# A nanobody against a bacterial DUF3597 domain-containing protein

The starting design is a 116-residue nanobody (VHH) that sits against a bacterial DUF3597 domain-containing protein using all three of its binding loops, CDR1, CDR2 and CDR3. Every structure and binding effect described here is computed rather than measured.

Target sequence: MGILGNIFDKVLHRNKAKAAPAPAPSPAPTQAPTQAAPAPAPAASTPAPQQATETVDVGQVLQEMASLKGDGGGNYQRSIVDLLKLLDLDSSLAARKELADELGVHVAADGSAEQNIALHRAVMDSLAKNGGVVPDSLRQ

Starting nanobody: QLQLVESGGGLVQAGGSMRLSCAASGSVGDYQMGWHRQAPGKQRELVAAILGKSTNYDDSVKGRFTISRDNTKNTVYLQMNSLKVEDTAVYYCARIFPFRGYAAYWGQGTQVTVSS

Predicted starting complex, target first:
């Protein structure tokens, strides 16, 4: 349940894996106020602080994940099935139907190319709307 | 920018129930949304958050509070049951940006007062 939340967690955890260890975010946010410091910026170890912005480059994260796959992540830039596989998530028709319900995407029959293309766009739009840098090539 | 307006607060007896609403000026379905609260003399703290079908709750409210969303009304709800005096606070609806270090933008807040 919560396939969109799992997508967010996979992208956030991959970005955090490049950084020093920090408290992992849950599938929902745990800390948000700008006045109070969120989790302490550095972990107990003294890693170099992450950049002054905490903006995640989603395109770079996905490209790096793809570089670790033997097939280069397949066609993850355009295929919702390959994107879900890249993230080690369930890519079945049932999973995509649940994701469509989460995102409110119902432009064609479940499993159709038109529906899958719309799902991929909606996922990328959601990542961008939630503060991620998503290149135009992933939003086409 | 997404505008957030909280409503539904007020005075309630301990053990009672109350539902807060957060009306958004646009779609909320693909945003991470949350409820935070700030009790007098305390820092603002996360109460509940929602993204898609995923929810998260502060331990002090688990089993008593439920966050939900109606995408057709662009509204986020917080159902609060078994209220305690300790739940007295200003409750804020928030739009949360996980990919910007969990920055958040807040509504104006609604007062909840739980009397004994």
């Amino acid at each position: 349940m919560g396939i969109l939340g799992n997508i967010f967690d996979k992208v956030l955890h991959r970005n955090k894996a490049k950084a020093a260890p920090a408290p992992a975010p849950s599938p929902a946010p745990t800390q948000a106020p700008t006045q109070a410091a969120p989790a302490p910026a550095p972990a107990a170890s003294t890693p170099a602080p992450q950049q002054a912005t905490e903006t995640v480059d989603v395109g770079q994260v996905l490209q790096e994940m793809a570089s670790l796959k033997g097939d280069g992540g397949g066609n993850y830039q355009r295929s919702i099935v390959d994107l879900l596989k890249l993230l080690d998530l369930d890519s079945s028709l049932a999973a995509r139907k649940e994701l469509a319900d989460e995102l409110g995407v119902h432009v064609a029959a479940d499993g159709s190319a038109e529906q899958n293309i719309a799902l991929h766009r909606a996922v990328m739009d959601s990542l961008a709307k939630n503060g991620g840098v998503v290149p135009d090539s992933l939003r086409q | 920018q997404l505008q957030l307006v909280e409503s539904g607060g007020g005075l309630v007896q301990a053990g009672g129930s109350m539902r807060l609403s957060c009306a958004a000026s646009g779609s909320v379905g693909d945003y991470q949304m949350g409820w935070h609260r700030q009790a007098p003399g305390k820092q603002r703290e996360l109460v509940a958050a929602i993204l898609g079908k995923s929810t998260n709750y502060d331990d002090s409210v688990k089993g008593r509070f439920t966050i939900s969303r109606d995408n057709t009304k662009n509204t986020v709800y917080l159902q609060m049951n078994s209220l305690k005096v300790e739940d007295t606070a200003v409750y804020y609806c928030a739009r949360i940006f996980p990919f910007r270090g969990y920055a958040a933008y807040w509504g104006q807040g609604t007062q909840v007062t739980v009397s004994s």

Residues are numbered sequentially along each chain, not by an antibody scheme.

In the binder's CDR1, Asp30 forms a salt bridge with target Lys129, Tyr31 rests against the same lysine, and Gln32 makes a backbone hydrogen bond to target Asn130. In CDR2, Leu51 lies against the target helix carrying Leu4, Gly5 and Phe8, while Lys53 meets target Glu102. In CDR3, Arg95 hydrogen-bonds to the backbone of target Lys129, and the binder's Phe97, Pro98 and Phe99 gather around target Asn130.

Each mutant of the binder is made from, and compared with, the best design so far, called the incumbent.

## The aromatic side chains of CDR3

Does p.Phe99Tyr together with p.Tyr102Leu help or harm binding? It harms predicted binding severely. Binder Phe99 nestles among target Phe8, Val11, Leu12, Val56 and Leu127, whereas binder Tyr102 only grazes target Leu12. The mutant cannot be placed reliably on the target. Burying a hydroxyl in such oily surroundings may be costly, but the two mutations cannot be judged separately here.

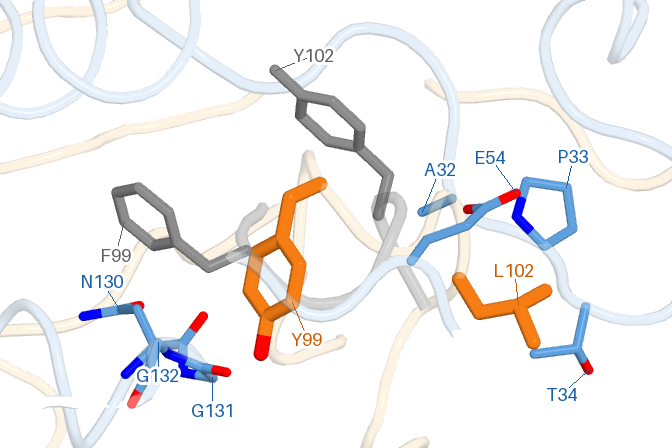
The p.Phe99Tyr and p.Tyr102Leu mutant is laid onto the incumbent's pose near target Glu54, Asn130 and Gly131, with old side chains gray, new ones orange and target residues blue. Only one of the repeated predictions is pictured each time, with dashes for its possible hydrogen bonds; the text counts only contacts that most of the models share.

Is p.Phe97Ser bad news for binding? Yes, predicted binding suffers greatly. The ring of binder Phe97 leans on target Asn130, and with serine there, no dependable binding arrangement emerges. The much smaller side chain probably gives up surface contact and may leave the loop less well supported.

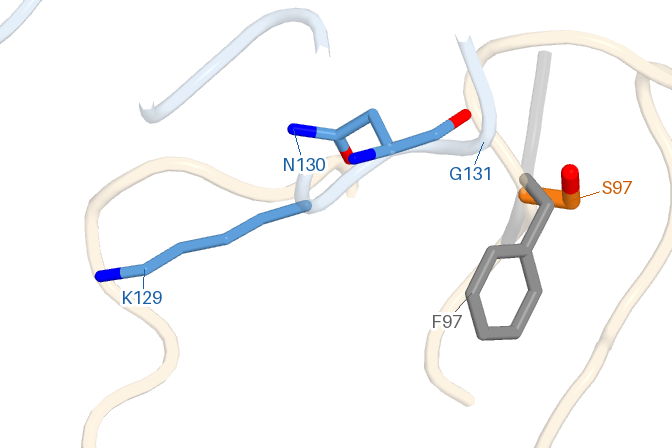
The p.Phe97Ser mutant is overlaid on the incumbent's pose beside target Lys129, Asn130 and Gly131.

## Where CDR1 and CDR3 meet target Asn130

If only improvements are worth keeping, does p.Tyr31Trp with p.Gln32Val qualify? It qualifies: predicted binding rises sharply, and this mutant becomes the incumbent. Binder Val32 keeps the backbone hydrogen bond to target Asn130 and adds contact with target Phe8. Binder Trp31 only brushes target Lys129 and Asn130, where tyrosine had rested against the lysine.

The nanobody also shifts, and its Pro98 leaves target Phe8 and Asn130 to lie against target Leu12. A compact, nonpolar valine beside an aromatic ring is a plausible source of the gain, but neither mutation is tested alone. Both are carried forward.

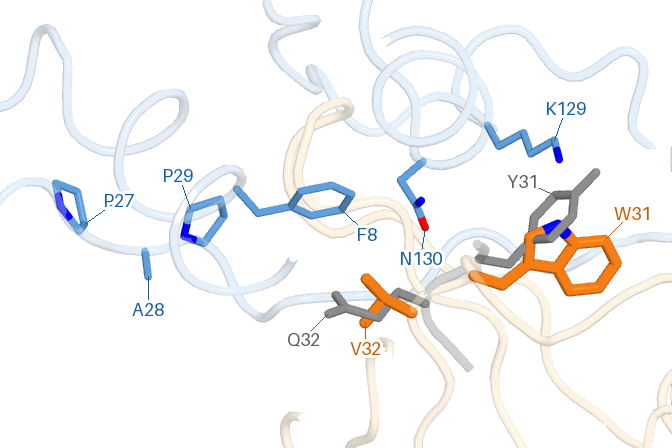
The mutations p.Tyr31Trp and p.Gln32Val appear with target Phe8, Lys129 and Asn130.

How does p.Pro98Gln compare with the incumbent? It is predicted to underperform by a wide margin. Binder Pro98 touches target Leu12, and the glutamine mutant has no trustworthy placement. A polar amide may be a poor partner for this hydrophobic part of the target.

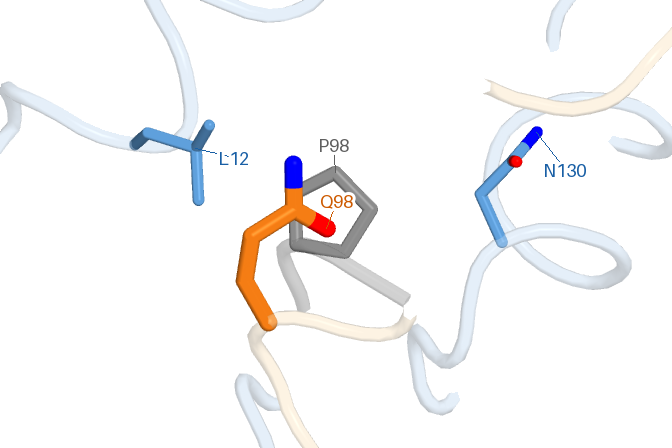
The p.Pro98Gln mutant is superimposed on the incumbent's pose near target Leu12 and Asn130.

Is binding up, down or flat after p.Asp30Glu and p.Ser54Val? Far down, in the prediction. In the incumbent, binder Asp30 hydrogen-bonds to target Ser126 and pairs with the charge of target Lys129, while binder Ser54 hydrogen-bonds to the backbone of target Gly2. Glutamate keeps the charge but moves it outward, and valine has no hydroxyl. Either change could explain why the mutant finds no convincing fit.

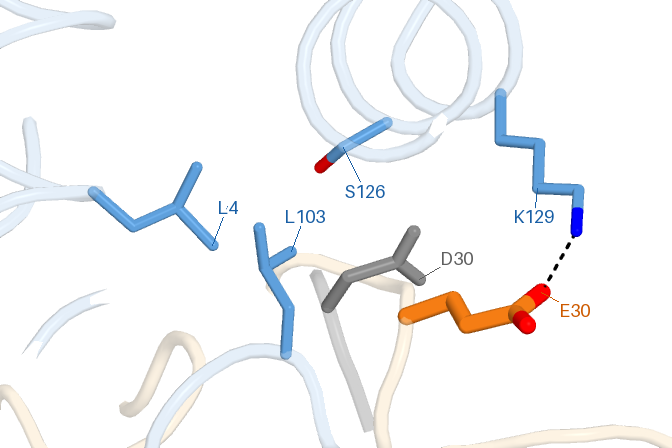
The mutation p.Asp30Glu is shown with target Leu4, Leu103, Ser126 and Lys129.

## CDR2 and CDR3 around the target's N-terminal helix

Does combining p.Ser54Thr with p.Phe99Ile help or harm? It does great harm to computed binding, and the mutant's position on the target is uncertain. Threonine retains the hydroxyl that binder Ser54 offers target Gly2, but adds a methyl branch. Isoleucine remains hydrophobic but lacks the flat ring that binder Phe99 sets among target Val11, Val56 and Leu127. Shape may therefore matter at either site, even when the general chemistry is preserved.

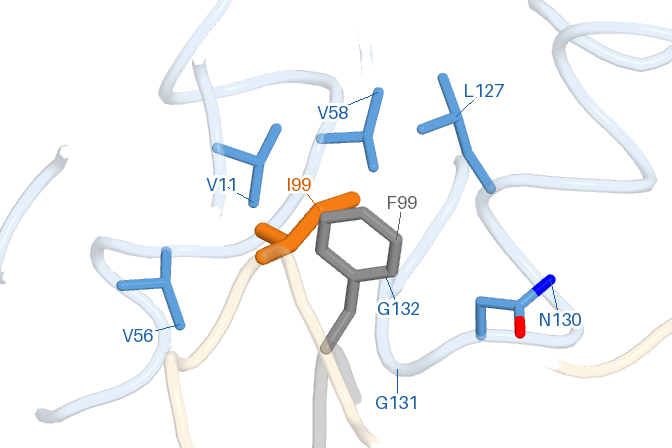
The mutation p.Phe99Ile is drawn among target Val11, Val56, Leu127 and Asn130.

Are p.Gly101Arg and p.Ala104Ser together bad news? Yes, modelled binding suffers badly, with no reliable complex to inspect. Binder Gly101 shares a backbone hydrogen bond with target Glu54, while binder Ala104 has no lasting contact. Arginine might seem a natural partner for a glutamate, but glycine allows backbone shapes that other residues resist. Losing that freedom is one possible cause, though the serine may also contribute.

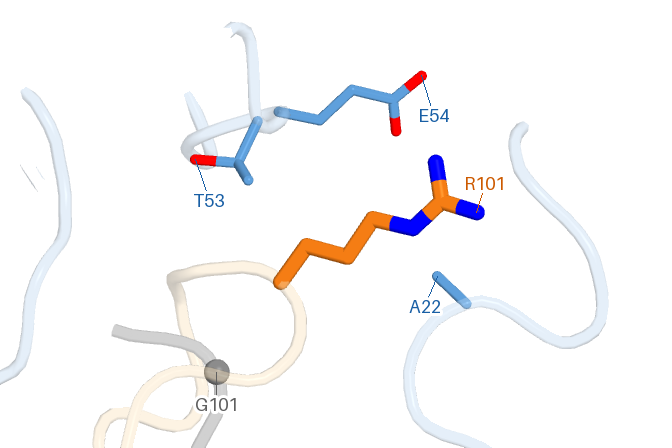
The mutation p.Gly101Arg appears near target Ala22, Thr53 and Glu54.

Does p.Ser54Tyr with p.Arg95His qualify as an improvement? It does not: predicted binding goes down. The nanobody shifts, and its Tyr54 lies against target Met1 in place of serine's hydrogen bond to target Gly2. Binder His95 hydrogen-bonds to target Asn130, where arginine reached the backbone of target Lys129. The new contacts apparently do not repay the loss of the old ones, though each mutation's share is unknown.

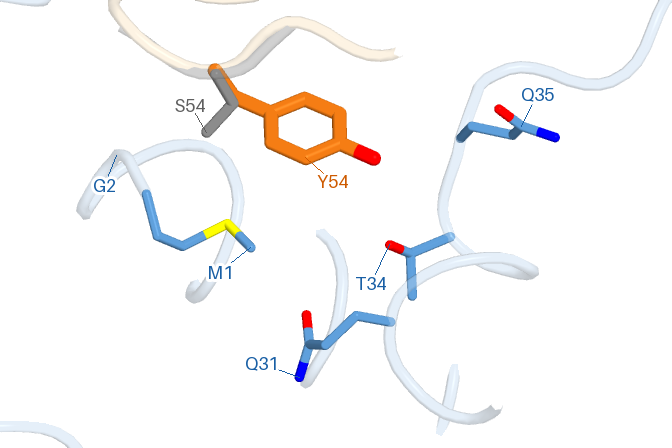
The mutation p.Ser54Tyr is shown near target Met1 and Gly2, with the incumbent laid onto the mutant's pose.

How does p.Phe99Leu with p.Ala103Leu compare with the incumbent? It is expected to underperform. Binder Leu99 keeps the backbone hydrogen bonds with target Val56 and Asn130, but no longer packs against target Val11 or Asn130. The nanobody moves, and its Val32 loses touch with target Phe8. Binder position 103 makes no steady contact before or after, so a less completely filled pocket at position 99 is the likelier, though unproven, explanation.

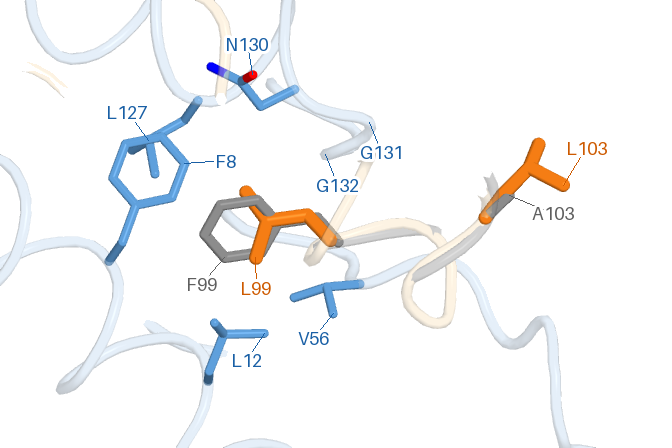
The mutations p.Phe99Leu and p.Ala103Leu appear with target Phe8, Leu12, Val56, Leu127 and Asn130.

Does binding go up, go down or stay flat with p.Leu51Phe and p.Phe99Tyr? It goes steeply down in the calculation. Binder Leu51 had rested on target Leu4 and Phe8, and binder Phe99 in its hydrophobic pocket, but the mutant yields no credible arrangement. Both mutations add bulk near target Phe8, which suggests crowding. Tyrosine at position 99 has now appeared in two poorly faring mutants, each time with another mutation.

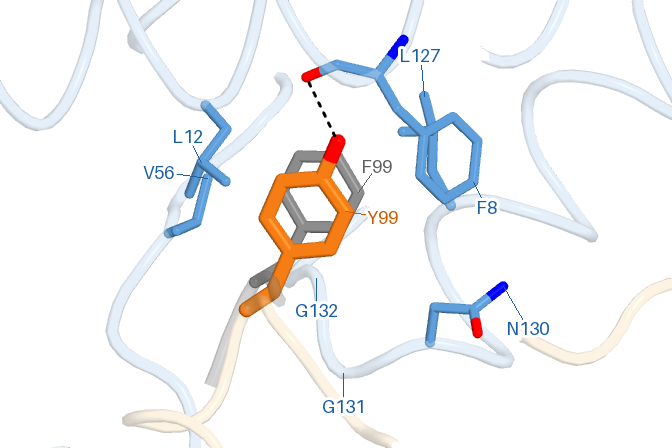
The mutation p.Phe99Tyr is drawn among target Phe8, Leu12, Val56 and Leu127.

Does p.Leu51Trp help or harm? It harms predicted binding greatly. Binder Trp51 still touches target Phe8, but trades target Leu4 for Gly5. The nanobody shifts, and its Asp30 no longer packs against target Ser126. The large ring seems to fit this helix less well than leucine, with effects that reach another loop.

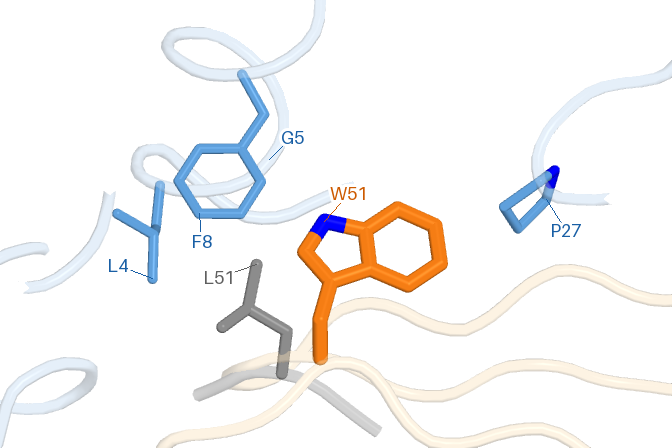
The mutation p.Leu51Trp appears beside target Leu4, Gly5 and Phe8.

Is p.Pro98Met bad news for binding? No, it is good news: predicted binding rises, and this mutant becomes the incumbent. Where proline touched only target Leu12, binder Met98 reaches both Phe8 and Leu12 of the target in a shifted pose. It also forms a backbone-to-backbone hydrogen bond with target Asn130.

Proline lacks a backbone NH, so replacing it changes both the loop's flexibility and its bonding options. Glutamine offers that too, yet fared far worse, which suggests that methionine's flexible, nonpolar side chain is an important part of the gain.

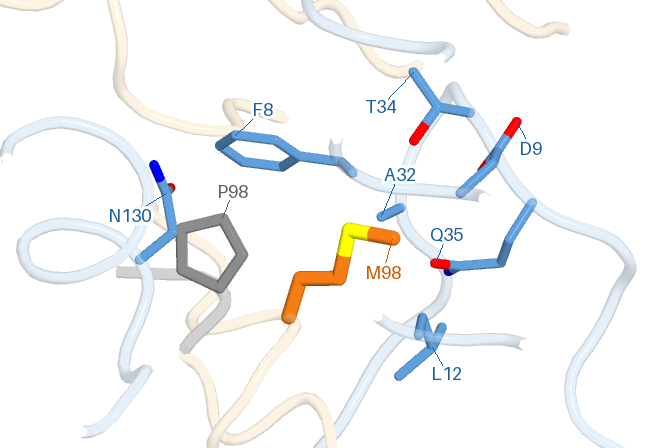
The mutation p.Pro98Met is shown with target Phe8, Asp9, Leu12 and Asn130.

## From target Phe8 out to the rim

If a mutant must improve binding to be kept, does p.Val32Trp qualify? It does not: predicted binding drops sharply. Binder Val32 touches target Phe8 and makes a backbone hydrogen bond to target Asn130, while the tryptophan mutant cannot be positioned with confidence. A site that accommodates glutamine or valine may have too little room for a double ring.

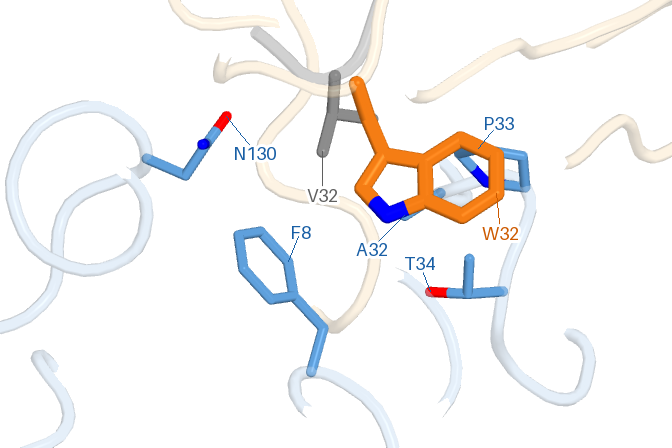
The p.Val32Trp mutant is laid onto the incumbent's pose near target Phe8, Pro33 and Asn130.

How does p.Ser54Val alone compare with the incumbent? It is predicted to fall far short, leaving no dependable pose. Valine cannot make the side-chain hydrogen bond from binder Ser54 to the backbone of target Gly2, and its branching may also fit poorly. This mutation could have been enough to spoil the earlier pairing with p.Asp30Glu, so the effect of that glutamate remains open.

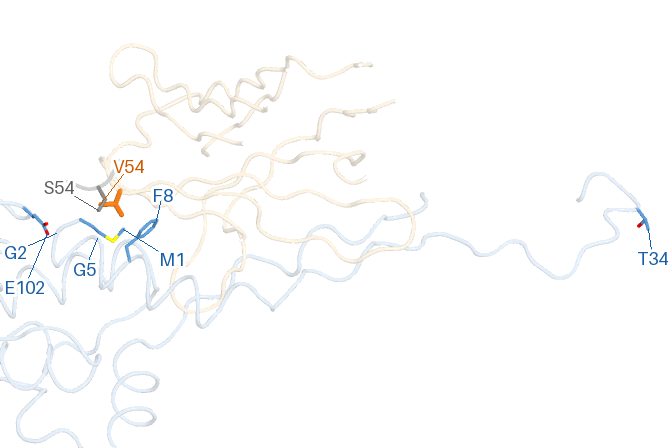
The mutation p.Ser54Val appears with target Met1, Gly2, Gly5 and Glu102.

Is binding up, down or flat after p.Ser54Tyr and p.Asn56Trp? Well down, by a large predicted margin, with no clear placement on the target. The serine that bonds to target Gly2 is again replaced, while binder Asn56 had no steady contact to lose. The result fits a preference for serine at position 54, although the bulky tryptophan could cause trouble of its own.

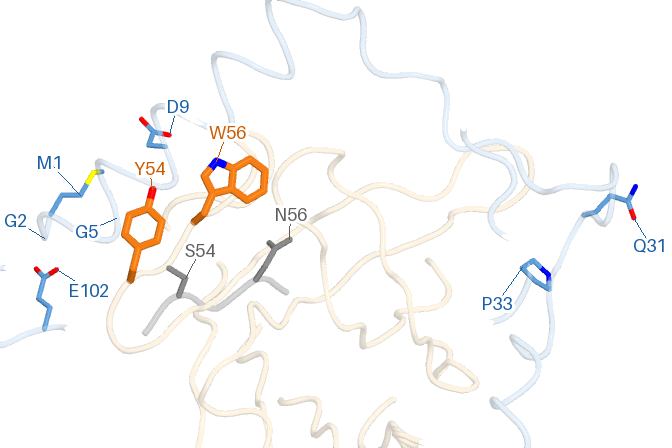
The mutations p.Ser54Tyr and p.Asn56Trp are drawn near target Met1, Gly2, Gly5 and Asp9.

Does p.Tyr102Met help or harm? It harms modelled binding severely. Binder Tyr102 only grazed the target at the start, but in the incumbent it rests against target Leu12 and Pro29. With methionine there, the complex cannot be modelled reliably. Aromatic rings often stack well against proline, and a flexible chain probably cannot supply the same flat surface.

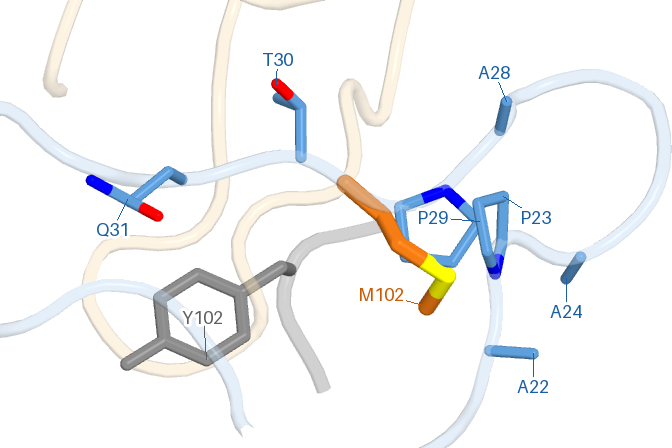
The p.Tyr102Met mutant is overlaid on the incumbent's pose near target Ala28, Pro29 and Thr30.

## The interface as a whole

The best design carries p.Tyr31Trp, p.Gln32Val and p.Pro98Met, and it is predicted to bind far better than the starting nanobody. Its interface is modelled with confidence and includes a framework contact, from binder Trp106 to target Pro27 and Ala28.

Final nanobody: QLQLVESGGGLVQAGGSMRLSCAASGSVGDWVMGWHRQAPGKQRELVAAILGKSTNYDDSVKGRFTISRDNTKNTVYLQMNSLKVEDTAVYYCARIFMFRGYAAYWGQGTQVTVSS

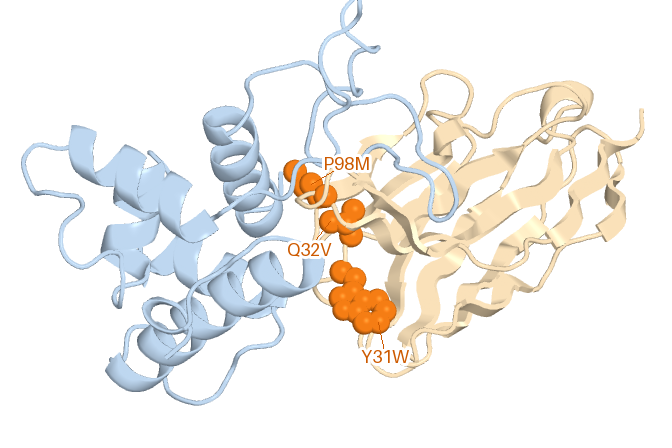
The whole final complex shows the target in pale blue and the binder in pale orange, with side chains that differ from the start as orange spheres.

The predictions favor a binder that covers the hydrophobic patch around target Phe8 and Leu12 while making backbone hydrogen bonds with target Asn130. At the center is binder Phe99. Every mutant that replaces it fares worse, although each also carries a second mutation. Around it, the binder does best with an aromatic ring at position 97, a flexible nonpolar methionine at 98, and modestly sized aliphatic side chains at 32 and 51. Val32 and Trp31 are best kept together, since their gain comes as a pair.

Toward the rim, the predictions favor the small hydroxyl side chain of binder Ser54 beside target Gly2, and the ring of binder Tyr102 against target Leu12 and Pro29. The best design also retains Asp30 and Arg95 as partners for target Lys129, though neither is tested alone. The changes to avoid in the binder are tryptophan at 32 or 51, a polar amide at 98, loss of the ring at 97 or 102, and replacement of the serine at 54.